# Shaping a minibinder for a bacterial TRX domain

The target is a bacterial spermatogenesis-associated protein 20-like TRX domain-containing protein, possibly just one domain of it.

Target sequence: MKKLALLAFLAINLFAAEVAWNDTYEQAQAKAKKESKPLMVLITSEQCRWCRKFEATTLQDEDVITKLNTKFVSVHVTRDKSNYPKNLTAKMVPMHYFLNGEGKVIYSIPGYWPADDYQSILDDALRKTKK

Starting binder, 81 residues: DEEEEEEEEEREARRLRRRIEEVLEEIAERFGREKSEEVYDFFSKEVKGESDVPSLKLRERLALRMLEDGPPFEVFPEEEQ

All structures and binding effects described here are computed, and none is measured.

The site has three parts. In the middle lie the target's Met92, Met95 and the stretch from Tyr107 to Trp113, facing the binder's second and third helices. On one side, a target helix presents Asp117, Ser120, Ile121, Asp124, Arg127 and Lys128. On the other, target Ser45, Cys48, Trp50, Arg79, Lys91 and Val93 meet the binder's C-terminal loop, or tail.

Each variant is built on the best design so far and compared with it.

## Variant 1

How does Phe73Glu + Val75Thr + Glu78Asn stack up against the starting design? Behind it in predicted binding.

In the tail, Phe73 lies against target Met92 and Gly111, while Glu78 forms a salt bridge with target Lys91. Both interactions vanish as the pose shifts, with Glu73 moving to target Trp50 and Thr75 to Val93. Losing a hydrophobic contact and a charge pair together may explain the decline.

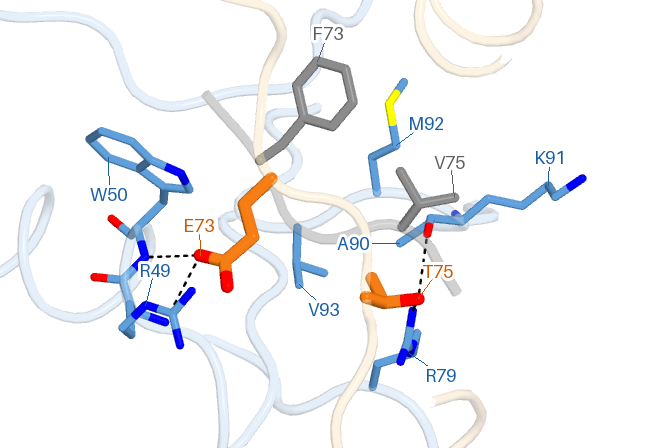
Phe73Glu and Val75Thr near target Trp50, Met92 and Val93, with old side chains gray, new ones orange and target residues blue. In every panel, a dashed line is a polar contact in that particular model; the description keeps to bonds found in a majority of the models.

## Variant 2

Does Leu58Lys + Arg61Gln + Glu74Pro make the binder hold the target better? No, predicted binding is far worse.

No reliable pose emerges, so only the old contacts can guide us. On the third helix, Leu58 covers target Ile121 and Arg61 pairs with target Asp117. In the tail, Glu74 makes a backbone hydrogen bond with target Val93. Proline, lacking a backbone NH, could upset that bond, but any of the edits may be responsible.

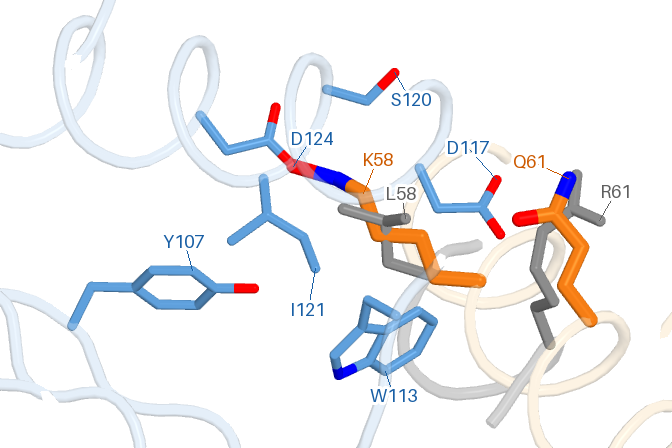
Leu58Lys and Arg61Gln beside target Asp117, Ser120 and Ile121.

## Variant 3

Is Arg61Ala + Phe73Leu + Glu74Lys deleterious to binding? Yes, severely so in the prediction.

The binder cannot be placed with confidence. Alanine cannot reproduce Arg61's salt bridge, leucine shrinks the side chain facing target Met92, and lysine reverses a charge beside target Cys48 and Trp50. Their separate effects are unknown.

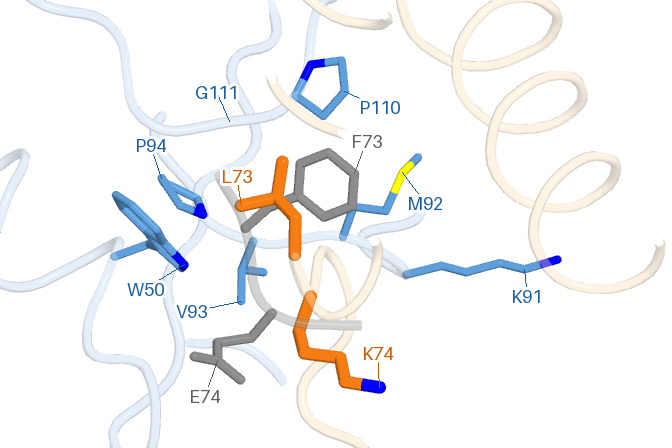
Glu74Lys and Phe73Leu laid onto the earlier pose, near target Trp50, Met92 and Val93.

## Variant 4

Would passing over Asp52Trp + Arg61Tyr + Leu62Trp mean missing a better binder? No, expected binding falls sharply.

The pose is again uncertain. Aromatic rings replace two salt-bridging residues, Asp52 opposite target Arg127 and Arg61 opposite Asp117. Tryptophan may also crowd the space Leu62 occupies against target Pro110 and Trp113.

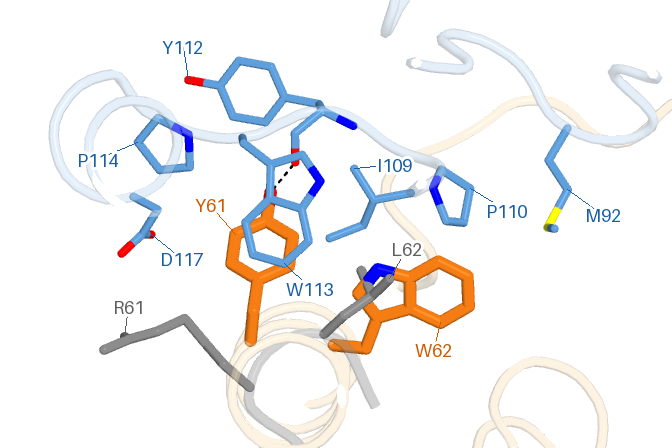
Arg61Tyr and Leu62Trp near target Pro110, Trp113 and Asp117.

## Variant 5

Does Leu62Phe + Arg65Asp enhance binding? No, it greatly reduces modelled binding, leaving no dependable pose.

Both positions lie on the third helix, where Arg65 donates a hydrogen bond to the backbone of target Tyr112. Aspartate cannot do that, and it brings negative charge toward target Asp117. The larger ring at binder position 62 may also fit poorly.

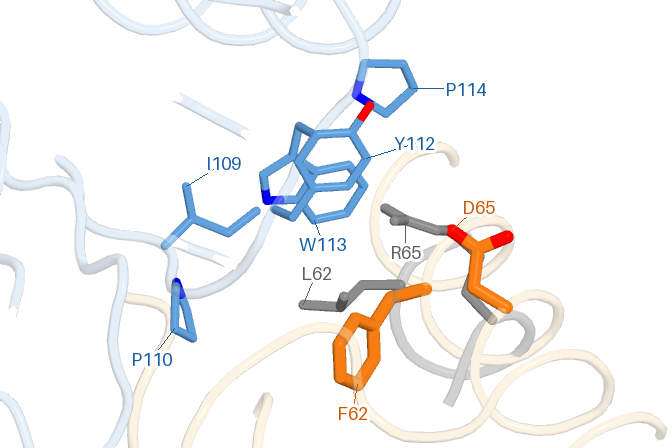
Leu62Phe and Arg65Asp near target Pro110, Tyr112 and Trp113.

## Variant 6

Which way does Glu5Thr + Phe42Trp shift predicted affinity? Upward, and both edits are carried forward.

Position 5, on the binder's first helix, has no stable target contact before or after. On the second helix, Trp42 keeps phenylalanine's contacts with target Met92, Met95 and Pro110 and also reaches Ile109. Fuller coverage of this hydrophobic patch is a plausible explanation, although neither edit is tested alone.

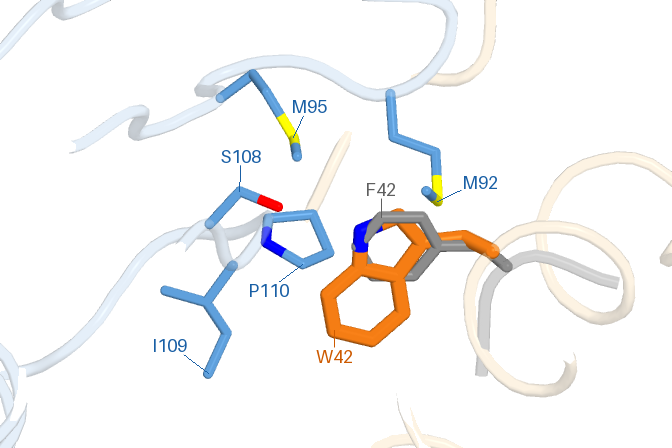
Phe42Trp among target Met92, Met95, Ile109 and Pro110.

## Variant 7

Where does Trp42Ile + Glu50Arg stand against the best design so far? Behind it, by prediction.

Of tryptophan's partners, the smaller Ile42 retains only target Met92. Meanwhile, the binder's loop residue Glu50 gives up its salt bridge with target Lys128, which the like-charged arginine only grazes. Either loss could matter.

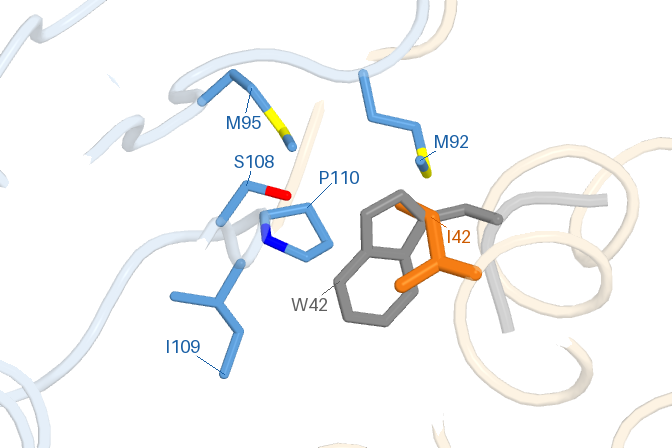
Trp42Ile facing target Met92, Met95 and Pro110.

## Variant 8

Does the binder do better with Pro72Gly + Phe73Leu + Phe76Tyr? Yes, predicted binding goes up, and all three edits are kept.

Gly72 preserves the tail's backbone bond with target Tyr112, and Leu73 still meets target Met92 and Gly111. Tyr76 retains the ring's packing against target Ser45, Arg79 and Val93, while adding hydrogen bonds to Ser45 and the Gln47 backbone. Its hydroxyl suits this polar rim and may contribute, but the gain belongs to the trio. It comes despite the loss of binder Pro71's hydrogen bond to target Trp50.

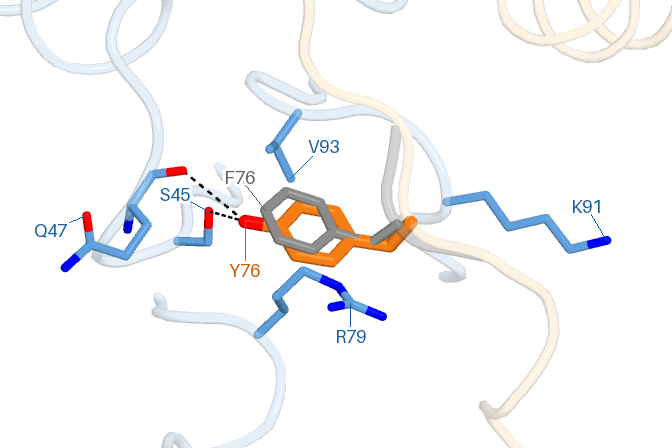
Phe76Tyr beside target Ser45, Gln47, Arg79 and Val93.

## Variant 9

Does Glu46Lys + Pro54Asp + Glu74Tyr harm binding? Yes, the computed loss is large.

On the second helix, Glu46's hydrogen bond to target Ser108 disappears. On the third, Asp54 only brushes target Arg127, where proline had packed. In the shifted pose, Tyr74 lies against target Trp113, abandoning Glu74's contacts with Cys48 and Trp50, its salt bridge with Arg49 and its backbone bond with Val93. The tail appears to have lost an anchor.

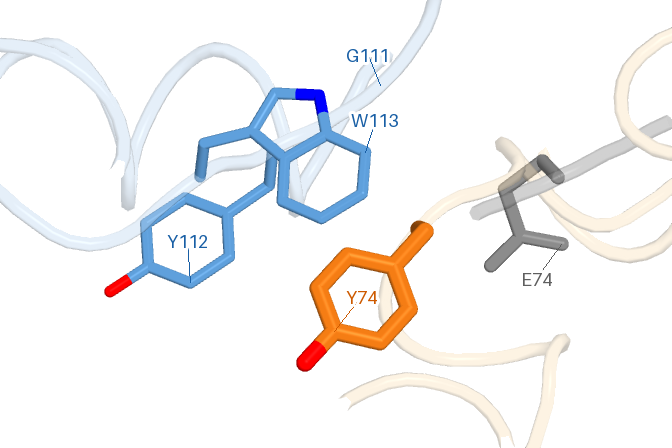
Glu74Tyr near target Gly111, Tyr112 and Trp113, with the old binder laid onto the new pose.

## Variant 10

Would we lose a better binder by skipping Glu38Asn + Glu46Tyr + Glu80Gln? No, predicted binding declines steeply.

Asn38, on the second helix, keeps target Met92 but loses Lys91, and Tyr46 forfeits the hydrogen bond to target Ser108. The tail's position 80 stays marginal. Elsewhere, binder Trp42 leaves target Met92 and the bridge from Glu50 to target Lys128 breaks, so the harm may be partly indirect.

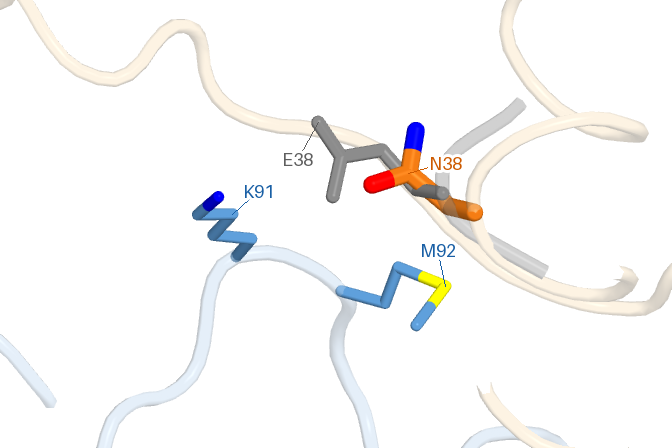
Glu38Asn next to target Lys91 and Met92.

## Variant 11

Does Glu80Asp strengthen binding? No, modelled binding is essentially unaltered, and the edit is not kept.

Binder Glu80 only skims target Arg79 and Asp80, and the shorter aspartate makes no lasting contact. There seems to be little here to lose.

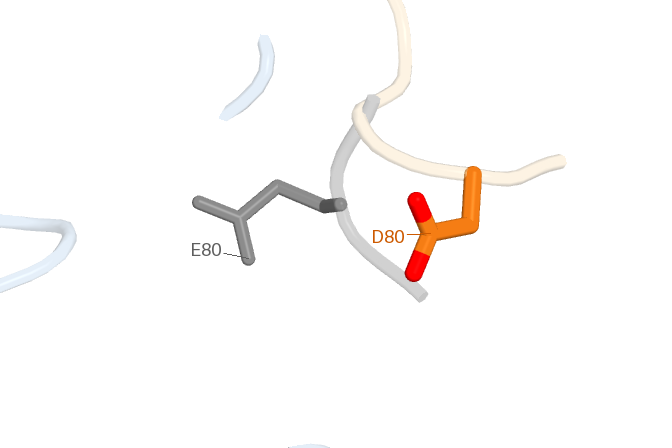
Glu80Asp, with the old binder laid onto the new pose and no target residue close enough to draw.

## Variant 12

In which direction does Arg65Lys move predicted affinity? Neither, to any clear degree, so arginine stays.

In the best design so far, Arg65 rests on target Trp113 and forms a salt bridge with Asp117. Lysine gives up the tryptophan contact but keeps the bridge, suggesting that positive charge matters more here than exact shape.

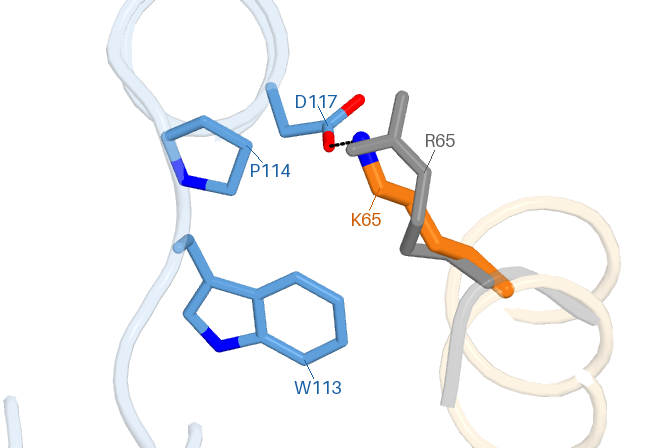
Arg65Lys near target Trp113 and Asp117.

## Variant 13

How does Asp52Glu + Ser55His + Glu80Phe compare with the best design so far? It is predicted to fall far behind.

Glu52 keeps its charge yet loses the bridge to target Arg127. On the third helix, Ser55 hydrogen-bonds to target Asp124 and Arg127, whereas His55 lies against Tyr107. Phe80 only grazes target Met92. The pose shifts, perhaps because the longer side chains cannot sustain that compact polar network.

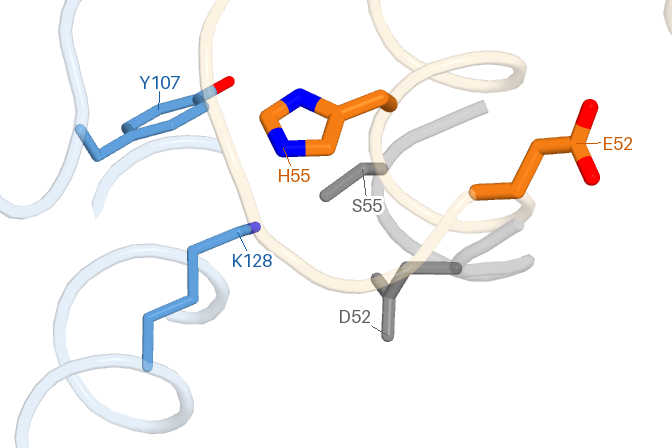
Ser55His and Asp52Glu near target Tyr107 and Lys128, with the old binder laid onto the new pose.

## Variant 14

Does Asp52Tyr + Leu58Tyr + Tyr76Gln give a tighter complex? No, expected binding is much worse, with no trustworthy pose.

The edits remove the charge facing target Arg127, add bulk against target Ser120 and Ile121, and strip away the ring lying on target Arg79 and Val93. Both ends of the interface are altered, and either could account for the result.

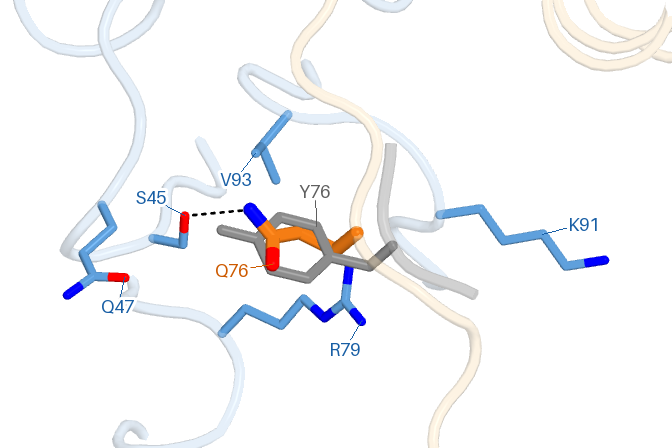
Tyr76Gln near target Ser45, Arg79 and Val93.

## Variant 15

Is Leu58Lys + Leu73Arg detrimental? Yes, predicted binding suffers badly.

Lys58 still packs against target Ser120 and Ile121, adding a hydrogen bond to the serine and a salt bridge to Asp124. But Arg73 loses leucine's hold on target Met92 and Gly111, the pose shifts, and binder Ser55 loses its bond to target Asp124. New polar contacts apparently do not offset the disruption.

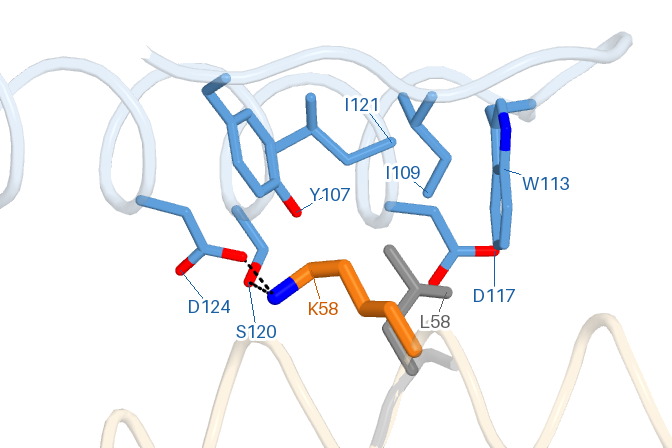
Leu58Lys near target Ser120, Ile121 and Asp124, with the old binder laid onto the new pose.

## Variant 16

Would leaving out Ser55Thr cost us a better binder? Yes, it is predicted to bind better, and it is carried forward.

Threonine keeps serine's hydrogen bonds to target Asp124 and Arg127, while binder Trp42 and Glu46 lose theirs to target Ser108. The contacts do not explain the gain, though the added methyl group might steady the hydroxyl.

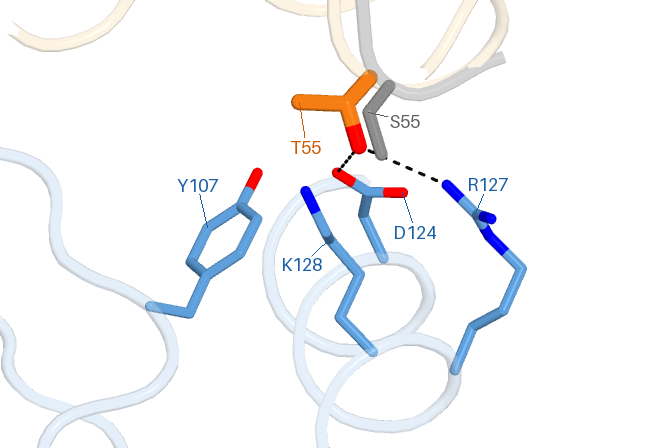
Ser55Thr beside target Asp124 and Arg127.

## Variant 17

Does Glu38Ala improve binding? No, computed binding is about the same, and glutamate remains.

Alanine still touches target Met92 but no longer reaches Lys91, while binder Trp42 regains its bond to target Ser108. The lysine contact looks dispensable, making its loss an unlikely sole cause of variant 10's decline.

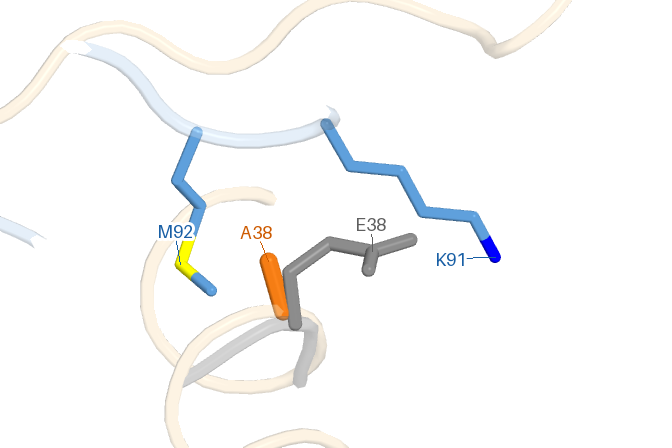
Glu38Ala beside target Lys91 and Met92.

## Variant 18

Which way does Glu46Phe push predicted affinity? Downward, so it is set aside.

By now Glu46 only brushes target Ser108, and phenylalanine finds no stable partner. So small a change in contacts does not explain the drop. Losing the charge or exposing a hydrophobic ring might.

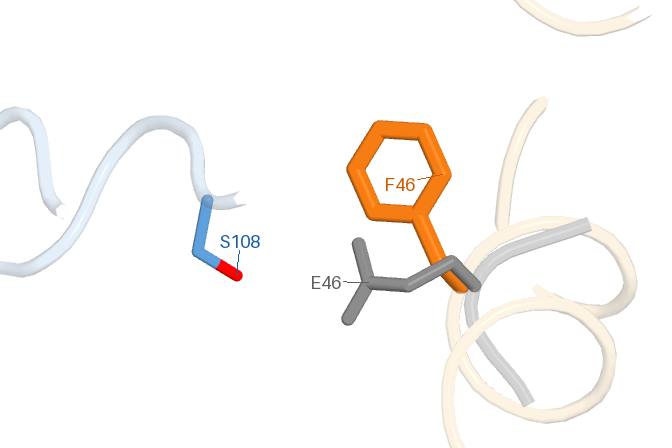
Glu46Phe near target Ser108.

## Variant 19

How does Asp52Asn + Arg59Gln + Leu73Arg measure up to the best design so far? It trails by a wide predicted margin.

Asn52 loses the bridge to target Arg127, and Gln59, on the third helix, loses the hydrogen bond to the target's Ser108 backbone. Arg73 moves from target Met92 and Gly111 to Tyr112. In the shifted pose, binder Trp42 leaves both target methionines, which the new contacts elsewhere seem unable to offset.

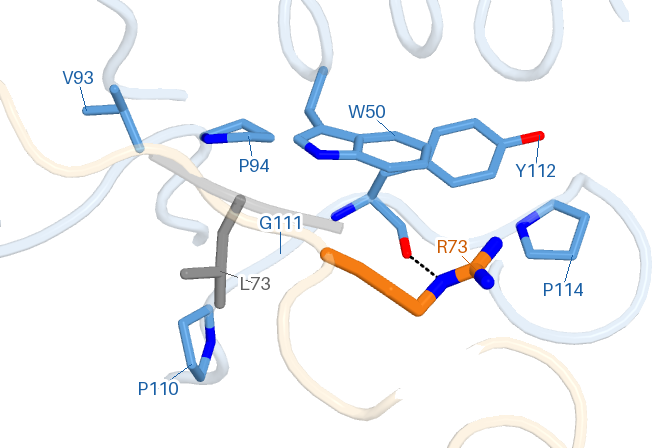
Leu73Arg near target Pro110, Gly111 and Tyr112.

## What the target asks of a binder

The best design overall is variant 16, carrying Glu5Thr + Phe42Trp + Ser55Thr + Pro72Gly + Phe73Leu + Phe76Tyr. It is predicted to bind far better than the starting design, with a confidently modelled interface.

Final sequence: DEEETEEEEEREARRLRRRIEEVLEEIAERFGREKSEEVYDWFSKEVKGESDVPTLKLRERLALRMLEDGPGLEVYPEEEQ

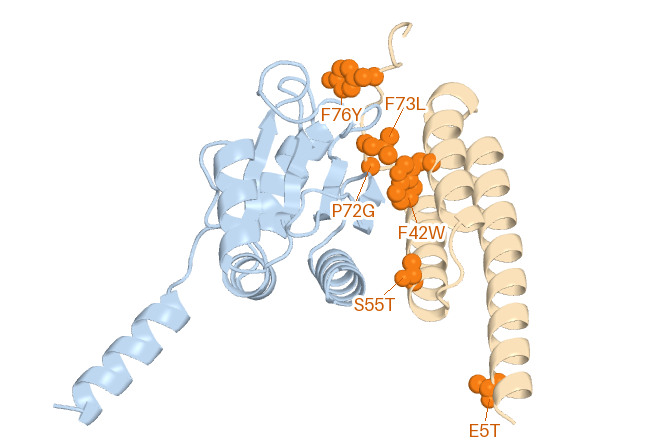
The final complex, with the target pale blue, the binder pale orange and side chains that differ from the start as orange spheres.

In the middle of the site, the predictions favor a large aromatic at binder position 42, covering target Met92, Met95, Ile109 and Pro110, and a hydrophobic residue at 73, against Met92 and Gly111.

Along the target's helix, they favor leucines at binder positions 58 and 62 with polar partners around them: Arg61 and a positive residue at 65 for target Asp117, Thr55 for Asp124 and Arg127, Asp52 for Arg127, and Glu50 for Lys128. Binder Arg59 ties into the neighboring strand at target Ser108.

In the tail, they favor preserving the backbone bonds from Gly72, Glu74 and Tyr76 to target Tyr112, Val93 and Lys91, with the tyrosine also reaching target Ser45 and Gln47. Binder positions 38 and 80 each tolerate the smaller residue tried alone.

The predictions discourage charge at binder position 73, aromatics at 46, 58 or 62, and replacing Asp52, Arg61 or Glu74. Most of these warnings come from combined edits, so they are less certain for any one position.